The target is the YcxB-like C-terminal domain-containing protein of Acetivibrio straminisolvens.

Target sequence: MFFQPVILLVNVNRMYNNDAMLKKSFKYSFYKYHYIIDSFGGTSRIECKNLVKITELKFSFLLYISPKLFHMVPKRVFDGKEDDLEKFRQLMNEYRGHKLQSKV

Starting nanobody binder, numbered sequentially: QVQLQESGGGLVQPGGSLRLSCAASGSTSGISVMGWYRQAPGKQRELVAAINTGGKTDYADSVKGRFTISRDNAKNTVYLQMNSLKPEDTAVYYCTAEVFLGLLYYWGQGTQVTVSS

Predicted complex (target, then binder):
Amino acid sequence: MFFQPVILLVNVNRMYNNDAMLKKSFKYSFYKYHYIIDSFGGTSRIECKNLVKITELKFSFLLYISPKLFHMVPKRVFDGKEDDLEKFRQLMNEYRGHKLQSKV
Amino acid sequence: QVQLQESGGGLVQPGGSLRLSCAASGSTSGISVMGWYRQAPGKQRELVAAINTGGKTDYADSVKGRFTISRDNAKNTVYLQMNSLKPEDTAVYYCTAEVFLGLLYYWGQGTQVTVSS
Repeated sequence: MFFQPVILLVNVNRMYNNDAMLKKSFKYSFYKYHYIIDSFGGTSRIECKNLVKITELKFSFLLYISPKLFHMVPKRVFDGKEDDLEKFRQLMNEYRGHKLQSKV
Repeated sequence: QVQLQESGGGLVQPGGSLRLSCAASGSTSGISVMGWYRQAPGKQRELVAAINTGGKTDYADSVKGRFTISRDNAKNTVYLQMNSLKPEDTAVYYCTAEVFLGLLYYWGQGTQVTVSS
């Protein structure tokens, strides 16, 4: 059996208004054509062709799964890992290419 | 569009018990976690208990062994059984629902729990 290798693993710890509920950890496993999110709430697989858009902001990346809903990857997860940040940018550009092809 | 309806709060003496209920309605198929938060006057909101769709639970250290969260999947309802209540448990208790693995959070109106002589 042939397995596709993971390209990047990203752990996101989120805090919202310093509420304890927002000390949630989200593990992202980015692959060539999809990514997987693991958390306390469960696991989800997102096909890159189903992303609406990908936006790079000053401090984060937003991966839109609908016009108003997105997964956020904070850039600080790449502190001290600048090669991984560039690899992630390349992967997001590839995801954008796959999304554009599915729209055609 | 998840609506949360809480019930079961009230006044109880120290050492007593209460059972909170929260029924979810609307677009409930995307709910990944339900739980309870509480806020006492002048304090930040804090997690009390959470339960995922697979039945896995998480508790604040201050309530472990005294509080039990459970879920009735058929009714989309979660319960918080609160035993051995202390004055420190006095707070407004909010039901919460996490949808789409943390993309949306819904909050109930809150129910007052008062533990006093």

All structures and effects described here come from computation, not from experiment.

Problem: Is T57D/E98Y predicted to be harmful or helpful to the complex with the target?

Solution: Harmful. In the starting design, the binder's Thr57 in CDR2 only grazes the target's Phe40, while Glu98 in CDR3 forms a salt bridge with the target's Lys24. The mutant has no reliably modelled binding position. Uncharged tyrosine cannot keep that bridge, but either change could be responsible.

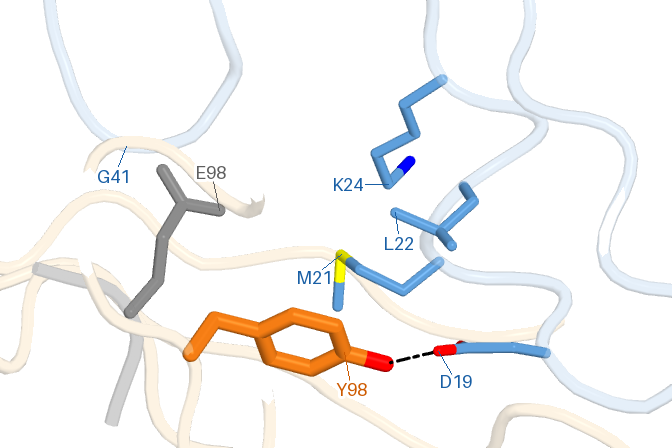
E98Y near the target's Asp19, Met21, Leu22 and Lys24, with the old side chain gray, the new one orange and target residues blue. Each close-up shows one of several predicted models, with close polar atoms joined by dashes; a bond that most other predictions lack is treated as absent in the text.

Problem: Could L103Y give the binder a tighter predicted hold on the target?

Solution: No, a looser hold. The binder's Leu103 in CDR3 rests against the target's Ile65 and His71. With tyrosine, the binder's placement becomes uncertain, perhaps because the ring is too large or its hydroxyl too polar.

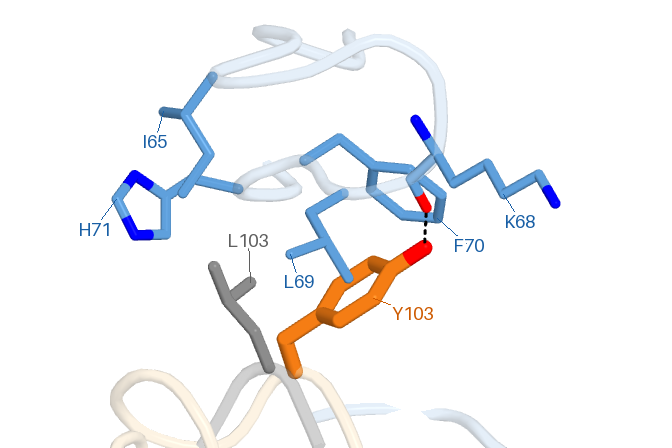
L103Y with the target's Ile65, Leu69, Phe70 and His71.

Problem: Could L103F cost the binder some of its predicted grip?

Solution: Yes, the grip loosens. Phenylalanine also fails to give a dependable complex in place of leucine's contacts with the target's Ile65 and His71. It has no hydroxyl, so the rigid ring is the likelier problem.

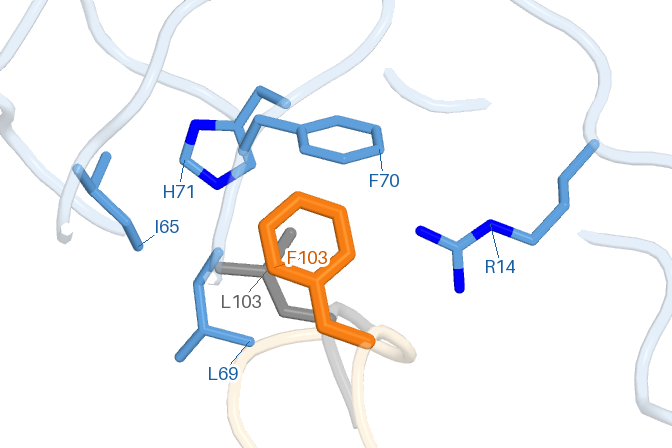
L103F with the target's Ile65, Leu69, Phe70 and His71.

Problem: Judge the V33Y/G102V mutant: does predicted binding drop?

Solution: Yes, it drops. The binder's Val33 in CDR1 lies against the target's Phe40, and Gly102 in CDR3 brushes the target's Arg14 and Phe26. Both changes add bulk, and the mutant cannot be placed with confidence. Crowding at either site is possible.

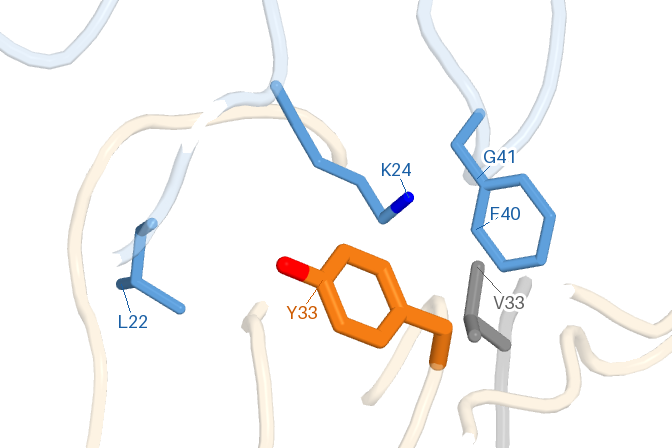
V33Y with the target's Leu22, Lys24, Phe40 and Gly41.

Problem: Is predicted binding worse or better with A50V/G102P?

Solution: Worse. The binder's Ala50 in CDR2 touches the target's Phe40, whereas Gly102 makes little contact. No trustworthy complex emerges for the mutant. Proline restricts a backbone that glycine leaves flexible, but its effect cannot be separated from valine's.

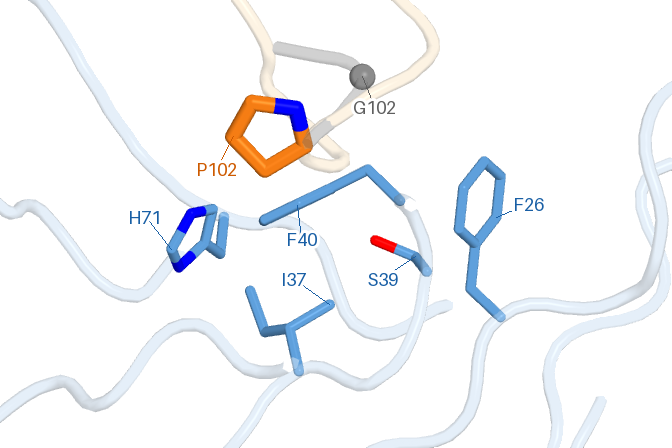
G102P with the target's Phe26, Ile37, Ser39 and His71.

Problem: Is L103Y/Y105W expected to harm or help the complex?

Solution: Harm it. Besides replacing the binder's Leu103, the mutant alters Tyr105 in CDR3, which leans on the target's Lys24 and hydrogen-bonds to it. The binding position is again uncertain. L103Y is already unfavorable alone, so this says little about tryptophan.

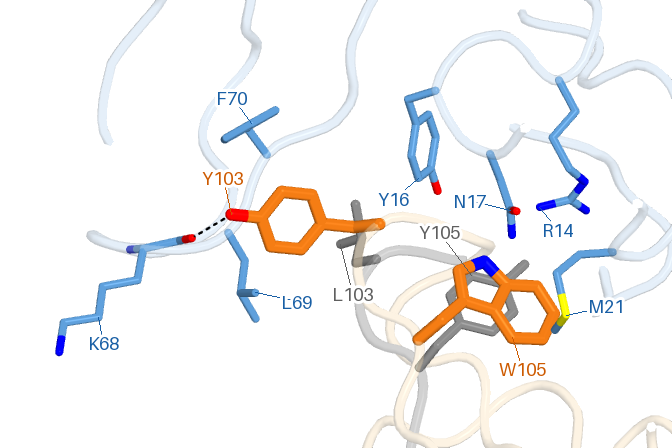
L103Y/Y105W with the target's Tyr16, Met21, Leu69 and Phe70.

Problem: Could L103I tighten the predicted hold on the target?

Solution: No, the hold stays similar. The binder's Ile103 keeps leucine's contacts with the target's Ile65 and His71 and adds Leu69 and Phe70, while the binder's Glu98 loses its salt bridge. This position seems to accept aliphatic side chains more readily than rings. With no clear gain, the starting design remains the best design so far.

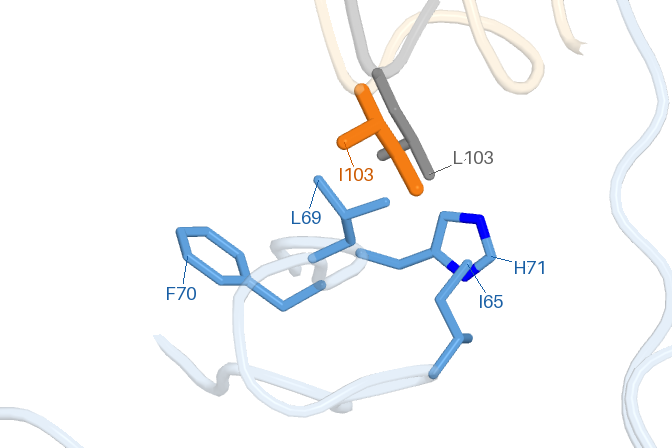
L103I with the target's Ile65, Leu69, Phe70 and His71.

Problem: Could Y105I cost the binder some of its modelled grip?

Solution: No, the grip stays about as before. The binder's Ile105 still lies against the target's Lys24 but lacks tyrosine's hydrogen bond, and the binder's Leu101 loses touch with the target's Thr43. The hydrogen bond appears dispensable. The change is not kept.

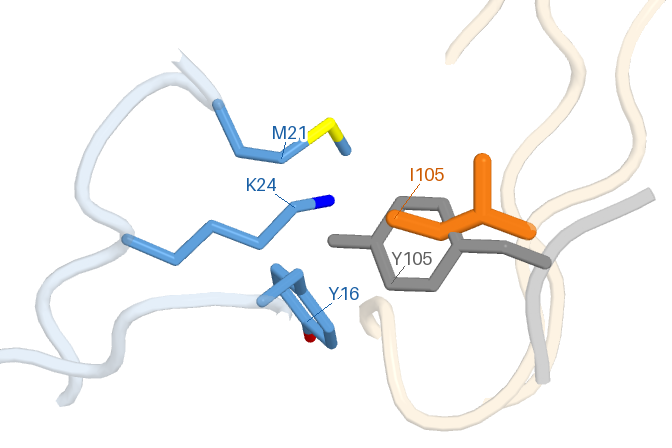
Y105I with the target's Tyr16, Met21 and Lys24.

Problem: Judge the L101F/L104P mutant: does computed binding drop?

Solution: No, it climbs sharply. In CDR3, Leu101 covers the target's Gly41, Gly42, Thr43 and Ser44; Phe101 keeps all four and reaches Ile37. Leu104 rests on the target's Leu69, whereas Pro104 only skims Lys68, Leu69 and Phe70.

The binder also shifts. Its Phe100 and Leu103 gain backbone hydrogen bonds to the target's His71 and Phe70, respectively, and its Val99 replaces Phe100 against the target's Leu69. The binder's Ser32 loses its packing and Glu98 its salt bridge. A flat ring may suit the exposed backbone of the target's glycines, and proline may stiffen the loop, but neither change can be credited alone. This mutant becomes the best design so far.

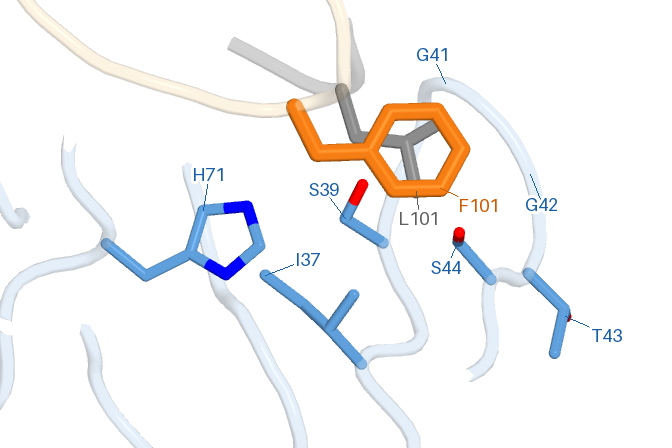
L101F with the target's Ile37, Gly41, Gly42, Thr43 and Ser44.

Problem: Is predicted binding worse or better with F100Y/G102N?

Solution: Much worse. The binder's Phe100 has a backbone hydrogen bond to the target's His71, but Tyr100 makes no lasting contact. Gly102 grazes the target's Phe70 and His71, whereas Asn102 lies against Phe26. The binder shifts, and its Glu98 pairs with the target's Arg14, but its Val99 leaves the target's Leu69 and its Leu103 loses the backbone bond to Phe70. Either change might have displaced the loop.

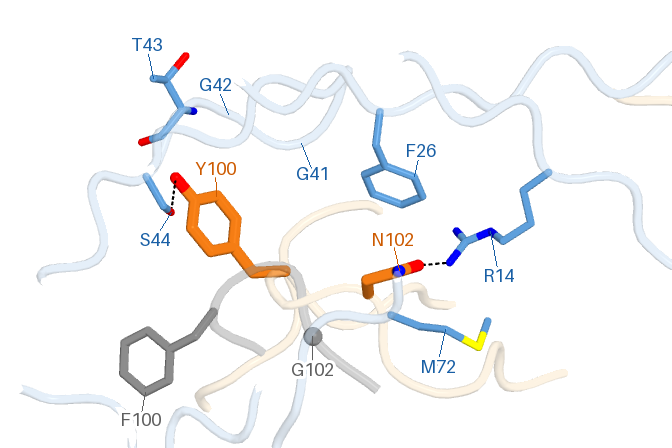
F100Y/G102N with the target's Arg14, Phe26 and Gly41 to Ser44.

Problem: Is S32Y predicted to be harmful or helpful to the complex?

Solution: Very harmful. The binder's Ser32 in CDR1 makes only glancing contact with the target's Gly41, yet tyrosine leaves the binder without a credible placement. A lightly touching residue may still have no room to grow.

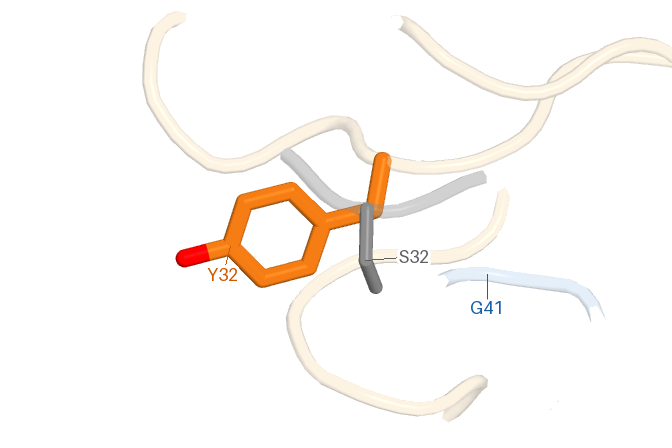
S32Y with the target's Gly41.

Problem: Could F101P give the binder a tighter predicted hold?

Solution: No, a far looser one. The binder's Pro101 keeps the target's Ile37 and gains a backbone hydrogen bond to His71, but gives up phenylalanine's coverage of Gly41 to Ser44. The binder shifts, and despite some new packing elsewhere, its Phe100 and Leu103 lose their backbone bonds. Proline probably both covers too little surface and reshapes the loop.

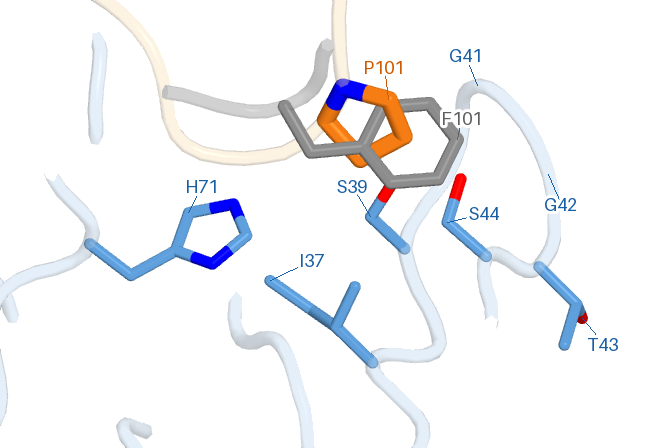
F101P with the target's Ile37, Gly41 to Ser44, and His71.

Problem: Could D58I cost the binder some of its expected grip?

Solution: Yes, the grip loosens greatly. Aspartate and isoleucine at this CDR2 position both touch the target's Phe40. The binder's Phe100 and Pro104 gain contact with the target's Leu69, while its Leu103 loses the backbone bond to Phe70. These contacts do not fully explain so large a drop; a negative charge near the target's Lys23 and Lys24 may matter.

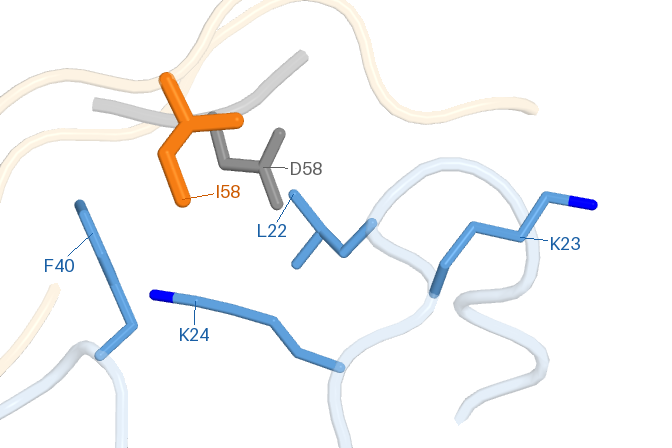
D58I with the target's Leu22, Lys23, Lys24 and Phe40.

Problem: Judge the V99A/Y106F mutant: does predicted binding drop?

Solution: Yes, it drops steeply. In CDR3, Val99 sits against the target's Leu69, which Tyr106 only brushes. The mutant has no dependable binding position. Alanine removes hydrophobic surface and phenylalanine removes a hydroxyl, and either loss could be the cause.

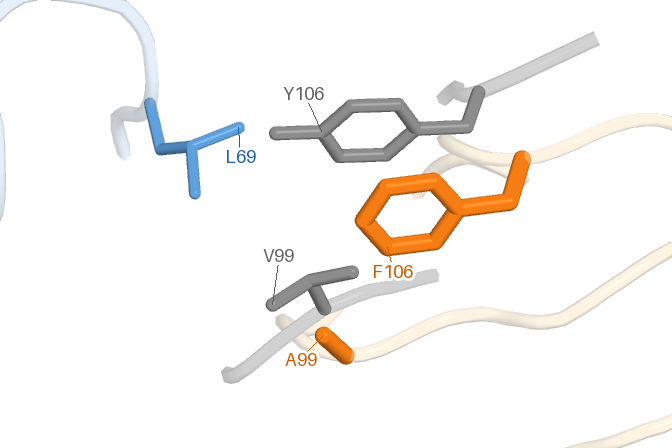
V99A/Y106F with the target's Leu69.

Problem: Is predicted binding worse or better with A50W?

Solution: Better. The binder's Ala50 reaches only the target's Phe40, while Trp50 also contacts Lys23 and Lys24. The broad indole ring plausibly fills space between the phenyl ring and the lysines' long hydrocarbon stems. The binder's Glu98 gains a salt bridge with the target's Lys23, its framework Gln44 meets the target's Asp19, and its Pro104 settles on the target's Phe70. A50W joins L101F/L104P in the best design so far.

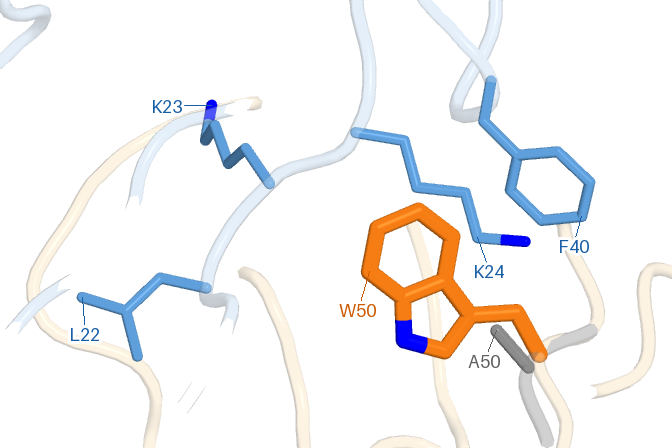
A50W with the target's Leu22, Lys23, Lys24 and Phe40.

Problem: Is W50E expected to harm or help the complex?

Solution: Harm it greatly. The binder's Glu50 still touches the target's Phe40 but trades tryptophan's packing on both lysines for a salt bridge with Lys24. The binder's Glu98 also pairs with that lysine, while its Asp58 loses its own bridge there. In the framework, Tyr37 loses a hydrogen bond to the backbone of the target's Met21, and Leu47 loses contact with that residue. Broad packing seems more valuable here than another acid competing for one lysine.

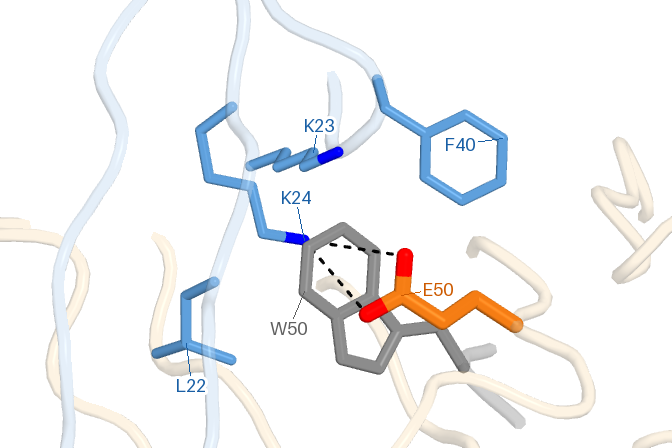
W50E with the target's Leu22, Lys23, Lys24 and Phe40.

Problem: With Trp50 in place, could F101P tighten the predicted hold?

Solution: No, the hold is far looser. The binder's Phe101 covers the target's Ile37 and Gly41 to Ser44, and its backbone hydrogen-bonds to Lys23. Pro101 retains only Ser44 and bonds to His71 instead. The binder shifts, gaining a few contacts but losing those of its Tyr37 and Leu47 with the target's Met21. Tryptophan evidently cannot compensate for proline here.

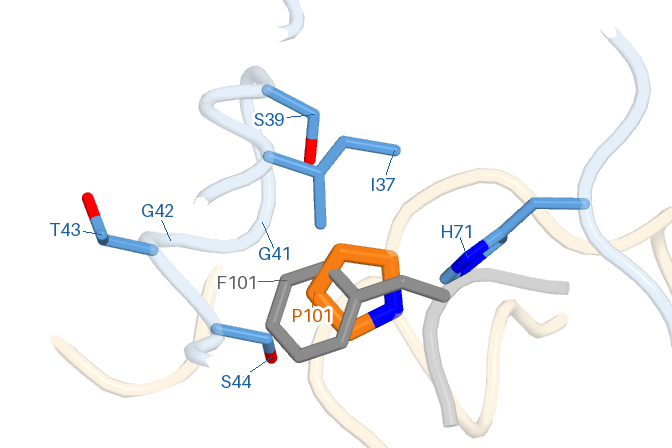
F101P with the target's Ile37, Gly41 to Ser44, and His71.

Problem: Could P104Y cost the binder some of its predicted grip?

Solution: Yes, much of it. The binder's Pro104 rests on the target's Phe70, and with tyrosine no convincing complex forms in the model. The loop may depend on proline's constrained backbone, or the larger side chain may not fit.

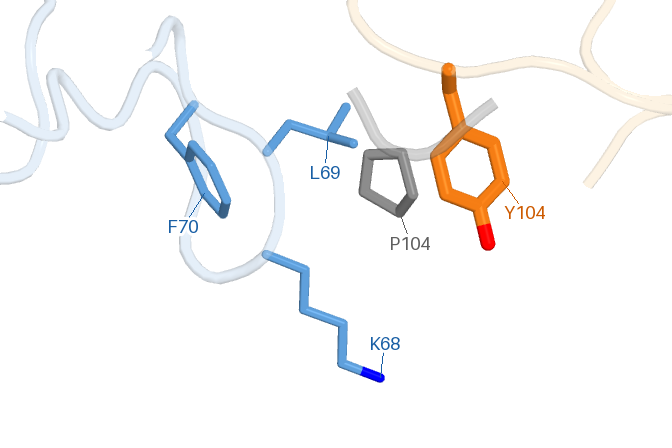
P104Y with the target's Lys68, Leu69 and Phe70.

Problem: Judge the G102A mutant: does computed binding drop?

Solution: No, it holds roughly steady. The binder's Gly102 skims the target's Lys23, Phe70 and His71, whereas Ala102 touches Leu69. Meanwhile, the binder's Leu47 and Tyr105 lose contact with the target's Met21 and Lys23, respectively. A methyl group seems tolerated without clear benefit, so glycine stays.

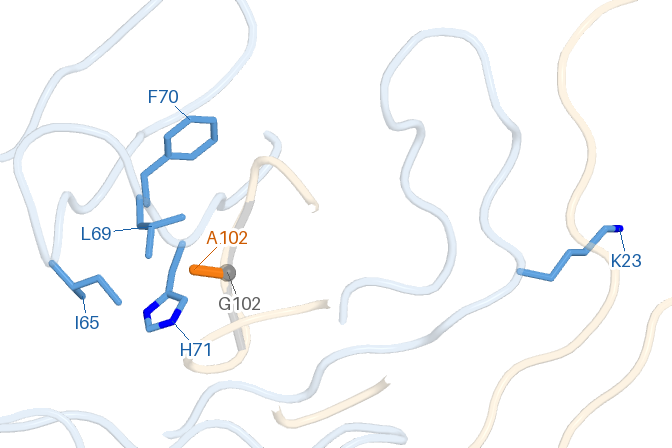
G102A with the target's Lys23, Leu69, Phe70 and His71.

The best design overall carries A50W/L101F/L104P. It is predicted to bind far better than the starting design, and its interface is modelled with confidence.

Final sequence: QVQLQESGGGLVQPGGSLRLSCAASGSTSGISVMGWYRQAPGKQRELVAWINTGGKTDYADSVKGRFTISRDNAKNTVYLQMNSLKPEDTAVYYCTAEVFFGLPYYWGQGTQVTVSS

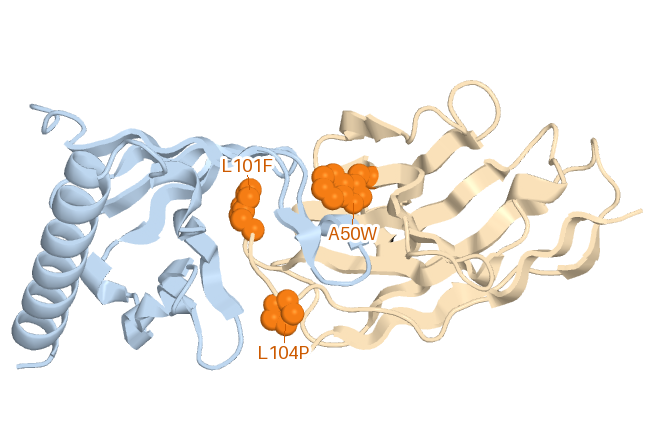
The final complex, with the target pale blue, the binder pale orange and the side chains that differ from the start as orange spheres.

The predictions favor a binder that engages three parts of this target. Around the target's Phe40, Lys23 and Lys24, they favor a large aromatic residue, tryptophan, at binder position 50. The binder's Val33, Asn52 and Lys56 also meet Phe40, while its acidic Asp58 and Glu98 pair with Lys24 and Lys23, respectively. Nearby, the framework's Tyr37, Gln44, Arg45 and Leu47 hold the target's Asp19 to Met21.

Across the target's Ile37 and Gly41 to Ser44, the favored side chain is a broad hydrophobic one, phenylalanine, at binder position 101. Along the target's Leu69 to His71, the favored CDR3 makes backbone hydrogen bonds through Phe100 and Leu103, with Val99 and Pro104 packed alongside. Aliphatic residues suit binder position 103, and glycine or alanine suits 102.

The predictions argue against tyrosine at binder positions 32 and 104, tyrosine or phenylalanine at 103 (tested only in the starting design), proline at 101, glutamate at 50 and isoleucine at 58. Changes that fare poorly only in pairs remain individually unresolved.